# Tuning a minibinder against an FRG domain-containing protein

Our starting design is a 68-residue, three-helix minibinder, and its target is an FRG domain-containing protein.

Target sequence: MKEVELSTIEAYLTLIKQSKEEHSQQGYAIDFLFRGQTFDHPLLPKICRLKAKGDILQVEQTLLQEFKRTNPLLIEPHRPMDDWDYLTLGQHFTLPTRLLDWSNNALTALWFATGESLVASSYSVVWILMAQEEDFAANLETMHPFDVPQTKLVRPRIIKQRINNQSGVFSVASSQELLTKQYMNEIDSYTEKLIKVKIPSTCLKQIRTDLDTLGVNAFSIFPELEGLCTYLQWRYFE

Starting design: GRPMSPEALRELMEEVRERILAYADDLEAGNKRAYRRLLRQIMRFARRRGYPLSRAEAEKLVNEVARE

Backbone model:
Amino acid sequence: MKEVELSTIEAYLTLIKQSKEEHSQQGYAIDFLFRGQTFDHPLLPKICRLKAKGDILQVEQTLLQEFKRTNPLLIEPHRPMDDWDYLTLGQHFTLPTRLLDWSNNALTALWFATGESLVASSYSVVWILMAQEEDFAANLETMHPFDVPQTKLVRPRIIKQRINNQSGVFSVASSQELLTKQYMNEIDSYTEKLIKVKIPSTCLKQIRTDLDTLGVNAFSIFPELEGLCTYLQWRYFE
Amino acid sequence: GRPMSPEALRELMEEVRERILAYADDLEAGNKRAYRRLLRQIMRFARRRGYPLSRAEAEKLVNEVARE
């Protein structure tokens, strides 16, 4: 797996451009997906990071059923929701799932990586995934999220009250990968497609300032009242 | 705090690593309530093993692990 240390938006964009040029001669389409993390930790879904009370797969089923049972009072969907929709909704509200968030936007991921960390880390991380069409799940209408045979990528269907600017793709772990707590960055087919970008914590404030100059900030990513307030606090206070 | 054996320190550091990973999304989201819960869980673990920690000491361990 390729690892790169860099400290500026310019170097970050240069790396992405070079990576796209290196892969432009391949005979199949490649999607560049990005995930920002404020400190160095593996690509492991939240449900695997928590200590389940009992069998993790049974806990997951119970969790989803309870989420679905209580949700009808909290949302007004424009269409019947399937379990892909419920997982997408749960992920947005921090429900422990087998999903990880990936963005189509390189600067969005960099913004997430350069946030203030509640822990003192030496590096933040951007994961770059050079995804191939075969990595995407086929036949989502007939495949249940818990039946994916290995980590697959999915584009969530739109839940009308929820349009999300920072996430366009999820990775979905398989049940076997949950049982073994398999890191996505250690799956052979994904290790070759990943770049781990390490950003020294001393560079994060300058990168955030530069991102804002380019129009990337808490309000542009979360264009609701909460995102505006977060942005104003960041902009005008130390 | 009192000095810890090397073995007790190793076990404590591993517990800290596991807790940081469990709370990773909350830490990245700036969720201060989750961070305080993380610290309380570490402090409880250490107390039950006979090596009670102050909140400041627990915070120092969390930062030390996060810098790895």

Every structure and outcome here comes from computation, with nothing measured at the bench.

Helix 1 supplies most of the interface. Its Asp25 forms a salt bridge with target Arg49, Glu28 hydrogen-bonds to the target loop carrying Thr38 and His41, and Leu27 rests on a hydrophobic patch of target Phe39, Leu118 and Val119. Helices 2 and 3 meet the target loop running from Leu118 to Ser121.

Each candidate mutates the template, meaning the best design so far. Residues belong to the binder unless marked as the target's.

1. A22Y, E28Y and R67W introduce three aromatics. Ala22 grazes target Arg49 and Leu50, Glu28 lies along the target's Thr38 loop, and Arg67 touches target Ser121. Predicted binding deteriorates sharply, and no reliable pose emerges. Lost hydrogen bonds or added bulk could be responsible.

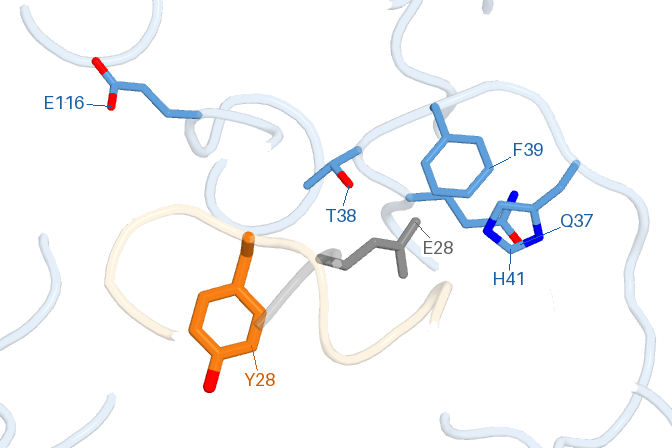
E28Y beside target Thr38, Phe39 and His41, with the old side chain gray, the new one orange and target residues blue. These views use one predicted model apiece and draw its polar contacts as dashes; the text goes by what most predictions agree on, which may be fewer bonds.

2. E28A and R67I make the same Glu28 and Arg67 nonpolar. Their computed effect is to reduce binding. Ile67 touches target Ala120 and Ser121, while Ala28 still meets target Thr38 but makes no hydrogen bonds, a plausible cost.

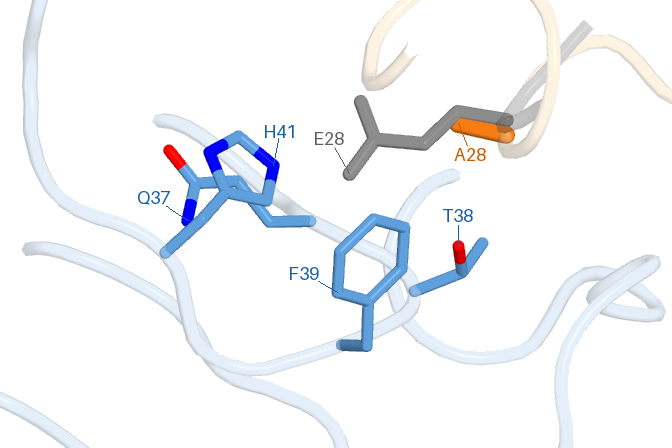
E28A beside target Gln37, Thr38, Phe39 and His41.

3. L27Y, G30D and A66Y alter Leu27 on the hydrophobic patch, loop residue Gly30 near target Leu118, and Ala66 on target Val119. The modelled hold is looser than the template's. Tyr66 reaches target Phe39, but the binder shifts, Tyr27 leaves the patch and Glu28 loses target Thr38. Larger rings may not fit the original pose.

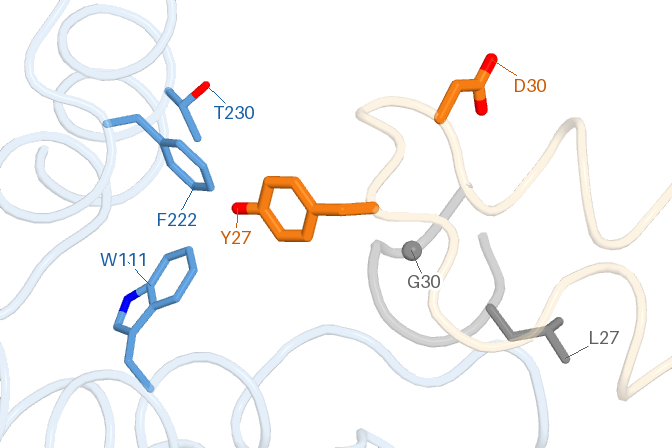
L27Y and G30D with target Trp111, Phe222 and Thr230, the old binder overlaid on the new pose.

4. E28S shortens Glu28 at the target's Thr38 loop, and V62N puts a polar group where helix 3 meets target Val119. The expected result is a large loss of binding. Ser28 hydrogen-bonds to target Thr38 but not His41, and Asn62 makes no lasting contact, so both sites may suffer.

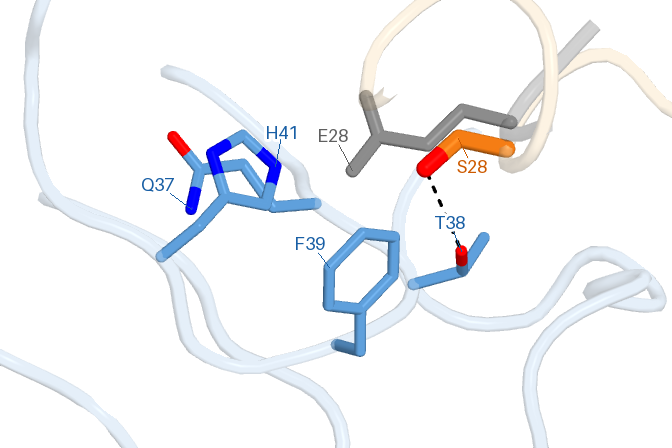
E28S with target Gln37, Thr38, Phe39 and His41.

5. L27M and R67L replace the leucine on the patch and the arginine against target Ser121. The variant shows reduced predicted binding. Leu67 spreads along target Ala120 to Ser122. Met27 keeps target Leu118 and Val119 but misses Phe39, perhaps leaving the patch less well covered.

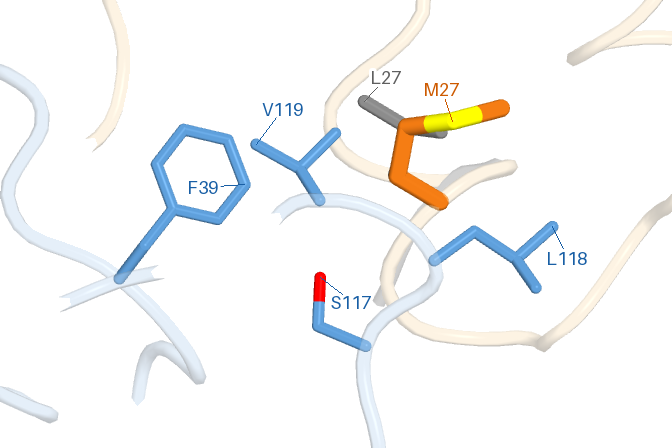
L27M among target Phe39, Leu118 and Val119.

6. A22V, E28Y and V62M enlarge residues lying by target Arg49, Thr38 and Val119, respectively. Affinity is estimated to be far below the template's, and the binder cannot be placed with confidence. E28Y, shared with candidate 1, is a suspect, though neither candidate isolates it.

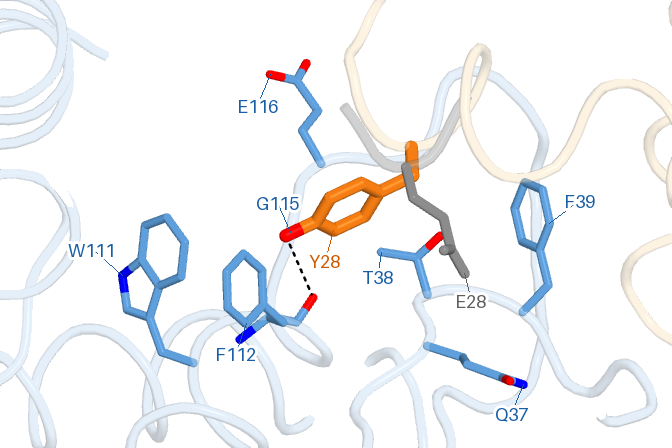
E28Y with target Gln37, Thr38, Phe39 and Trp111.

7. N63S shortens Asn63 in helix 3, which hydrogen-bonds to the backbone of target Ala120. Modelled binding deteriorates. Ser63 only brushes that alanine, apparently too short to keep the bond.

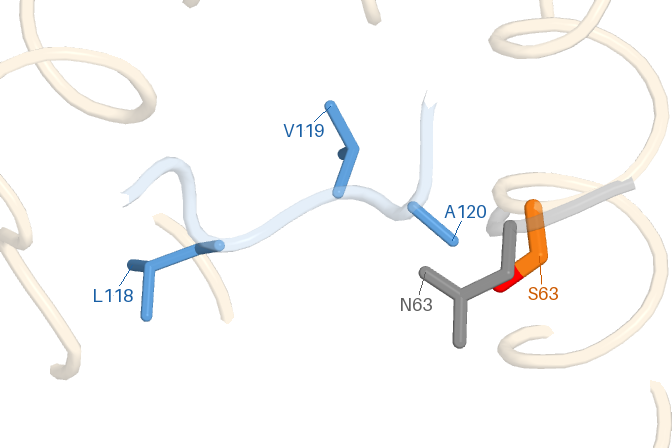
N63S near target Leu118, Val119 and Ala120.

8. R44A and V62A trim Arg44 in helix 2, which has no stable target contact, and Val62, which leans on target Val119. Together they do essentially nothing to predicted binding, and the template stays. Ala62 hardly reaches that valine, suggesting that close packing here is dispensable.

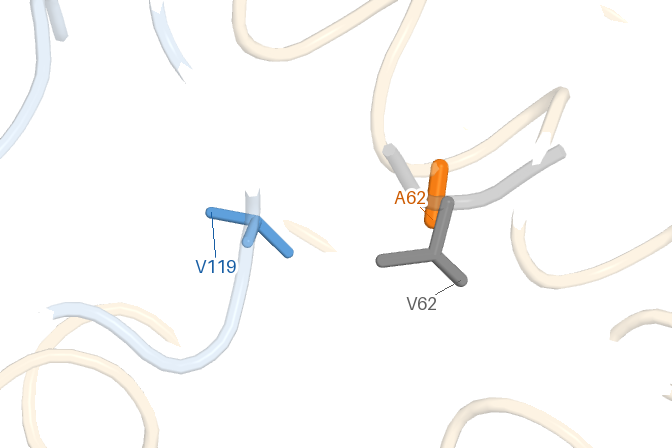
V62A opposite target Val119.

9. I20L, D26A and E28L all fall in helix 1, where Ile20 touches target Phe39, Asp26 skims target Leu118, and Glu28 bonds to target Thr38 and His41. The computed hold is much looser, with no dependable pose. Leucine cannot reproduce Glu28's side-chain hydrogen bonds, which may contribute.

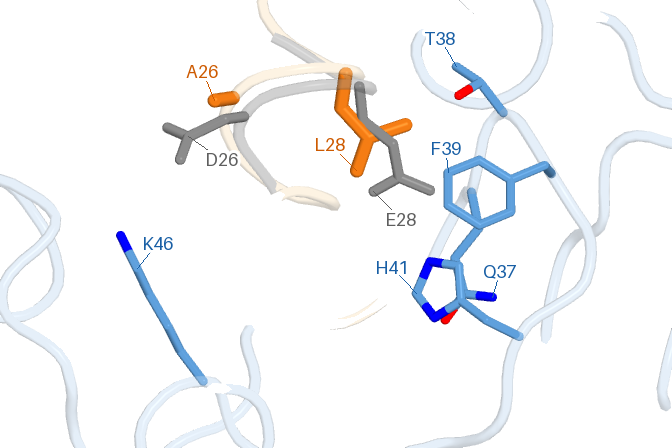
E28L and D26A with target Thr38, His41 and Lys46.

10. Y35I removes the helix 2 ring that rests on target Leu118. A loss of binding is the predicted result. Ile35 gives up that contact and merely grazes target Val119, so tyrosine's reach probably matters.

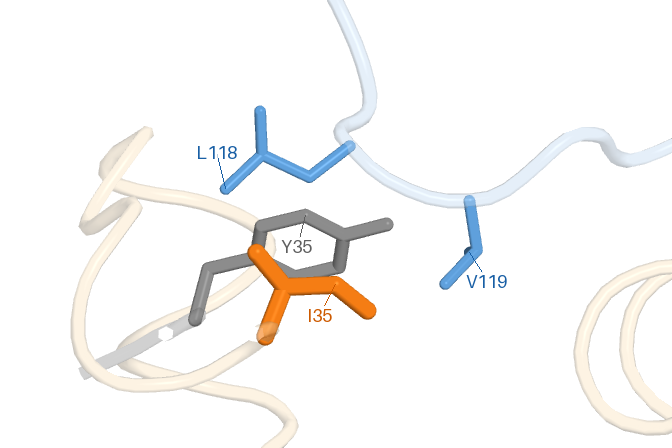
Y35I beside target Leu118 and Val119.

11. L27K puts a charge on the hydrophobic patch, while V62A again trims the contact with target Val119. The variant shows greatly reduced modelled binding. The binder shifts, Lys27 pairs with target Asp101, and Asp25 loses its salt bridge. Since candidate 8 tolerates V62A, lysine is the likelier cause.

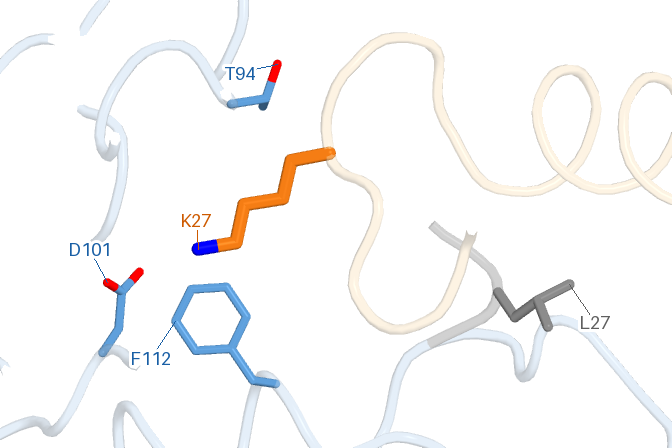
L27K with target Thr94, Asp101 and Phe112, the old binder overlaid on the new pose.

12. D25N neutralizes the aspartate paired with target Arg49. Estimated affinity is lower than the template's. Asn25 keeps a hydrogen bond to that arginine and is similar in shape, so the missing charge is the likely explanation.

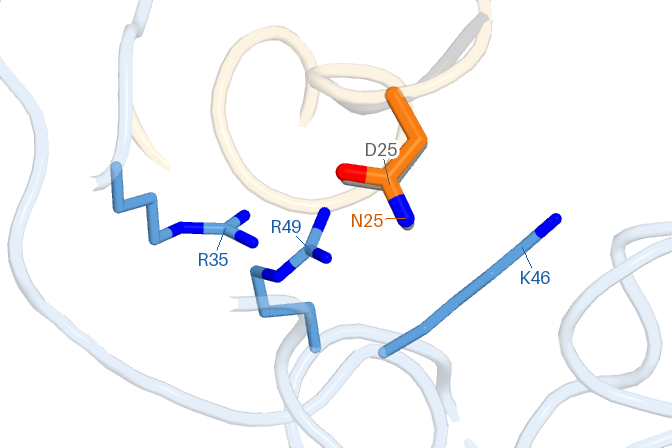
D25N among target Arg35, Lys46 and Arg49.

13. L27F and R67L place a ring on the patch and a leucine by target Ser121. Computed binding deteriorates. In a shifted pose, Phe27 meets target Glu116 and Leu118, while Leu67 takes over target Phe39 and Val119. Hydrophobicity alone seems insufficient at position 27, although R67L clouds the comparison.

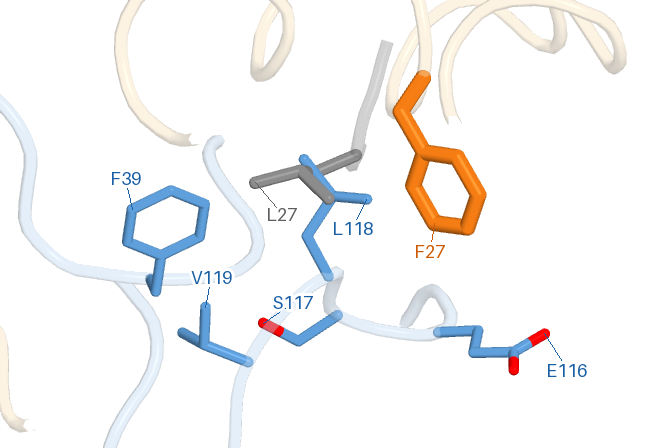
L27F with target Phe39, Glu116, Leu118 and Val119.

14. E28D shortens by one carbon the acid that bonds to target His41 and the backbone of target Thr38. Its predicted effect is to improve binding, and this becomes the template. Asp28 keeps both bonds and adds one to the threonine's side chain, though it and Ala24 lose contact with target Phe39. The shorter acid seems to fit these polar groups better.

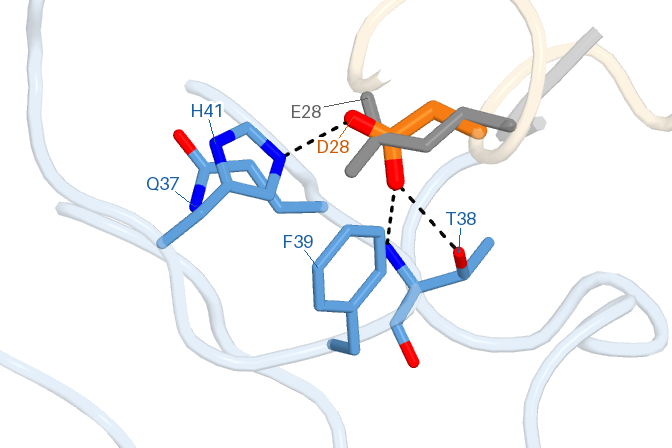
E28D beside target Gln37, Thr38, Phe39 and His41.

15. R17F, I20T and L21W change helix 1, where Arg17 has no stable partner, Ile20 touches target Phe39, and Leu21 lies against target Pro42 and Arg49. The modelled hold is far looser than the new template's. Phe17 stays unengaged, Thr20 keeps its contact, and Trp21 trades packing against target Arg49 for target Tyr183. These modest contact changes do not explain so large a drop.

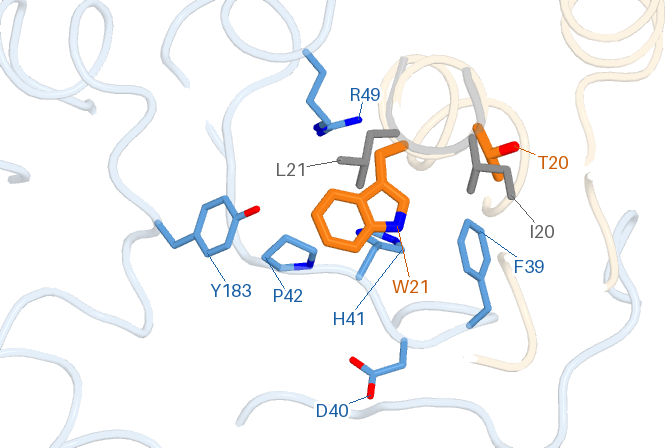
L21W and I20T with target Phe39, Pro42, Arg49 and Tyr183.

16. Y35S and A66R replace the ring on target Leu118 and the alanine on target Val119. The expected result is a large loss of binding. Arg66 keeps its neighbor, but Ser35 scarcely reaches target Leu118, and Leu27 and Leu21 also lose packing. Poorer hydrophobic coverage is a likely reason.

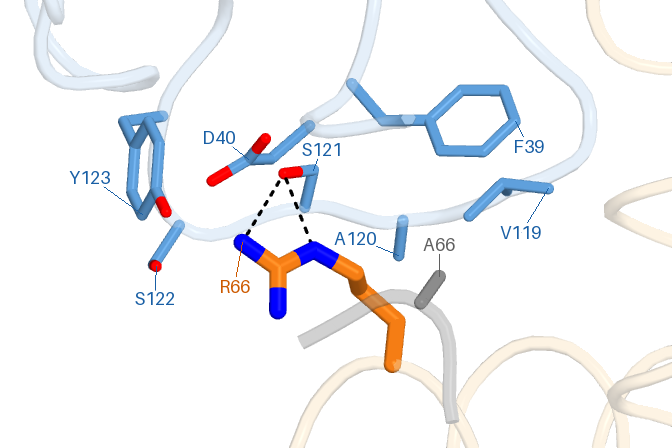
A66R beside target Phe39, Val119 and Ser121.

17. D26E lengthens the acid that skims target Leu118, and N63S again replaces the asparagine bonded to target Ala120. The variant shows improved predicted binding, and both mutations join the template. Glu26 forms a salt bridge with target Lys46, while Ser63 bonds to the backbone of target Val119. The salt bridge may be the main gain, since N63S alone is unfavorable in candidate 7, but that candidate uses a different template.

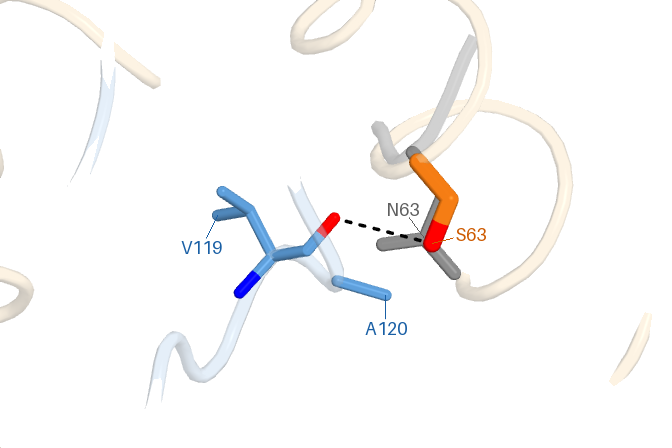
N63S near target Val119 and Ala120.

18. K32R and Q41E alter helix 2, where Lys32 brushes target Leu118 and Gln41 has no stable contact, while A66V enlarges the alanine on target Val119. Affinity is estimated to be higher than the template's, and all three are kept. Arg32 pairs with target Glu116 and rests on target Leu118, Val66 covers target Phe39, Val119 and Ser121, and Glu41 stays unengaged. Both charge pairing and fuller packing may help.

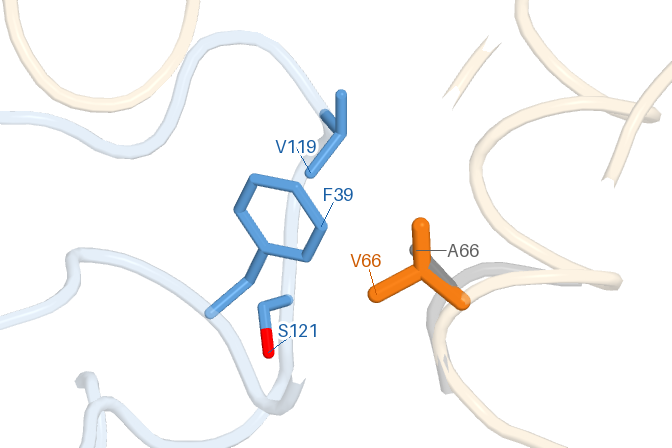
A66V among target Phe39, Val119 and Ser121.

The best design overall is candidate 18, which carries D26E, E28D, K32R, Q41E, N63S and A66V. It has a confidently modelled interface and is predicted to bind far better than the starting design.

Final design: GRPMSPEALRELMEEVRERILAYADELDAGNRRAYRRLLREIMRFARRRGYPLSRAEAEKLVSEVVRE

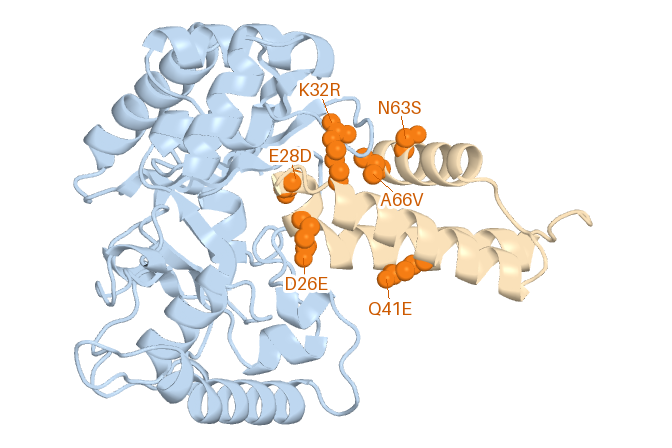
The final complex, with the target pale blue, the binder pale orange and side chains that differ from the start as orange spheres.

So what does this target want? The predictions favor moderately sized hydrophobic side chains over target Phe39, Leu118 and Val119: Leu27 spanning the patch, with Ile20, Val62 and Val66 around it and the longer Tyr35 reaching in from helix 2. Nearby, Leu21 covers target Pro42 and Arg49.

Around that packing, they favor well-matched polar groups. The clearest evidence supports a short acid at position 28 for target Thr38 and His41, and a negative charge at 25 for target Arg49. The best design also pairs Glu26, Arg32 and Glu18 with target Lys46, Glu116 and Lys51, respectively, though none of these is tested alone.

The predictions disfavor neutralizing Asp25 or shrinking Tyr35. Judging from combined mutations, they also disfavor removing the acid at 28 or replacing Leu27 with a ring, a charge or methionine. New contacts seem to count for little when they come with a shift away from the original pose.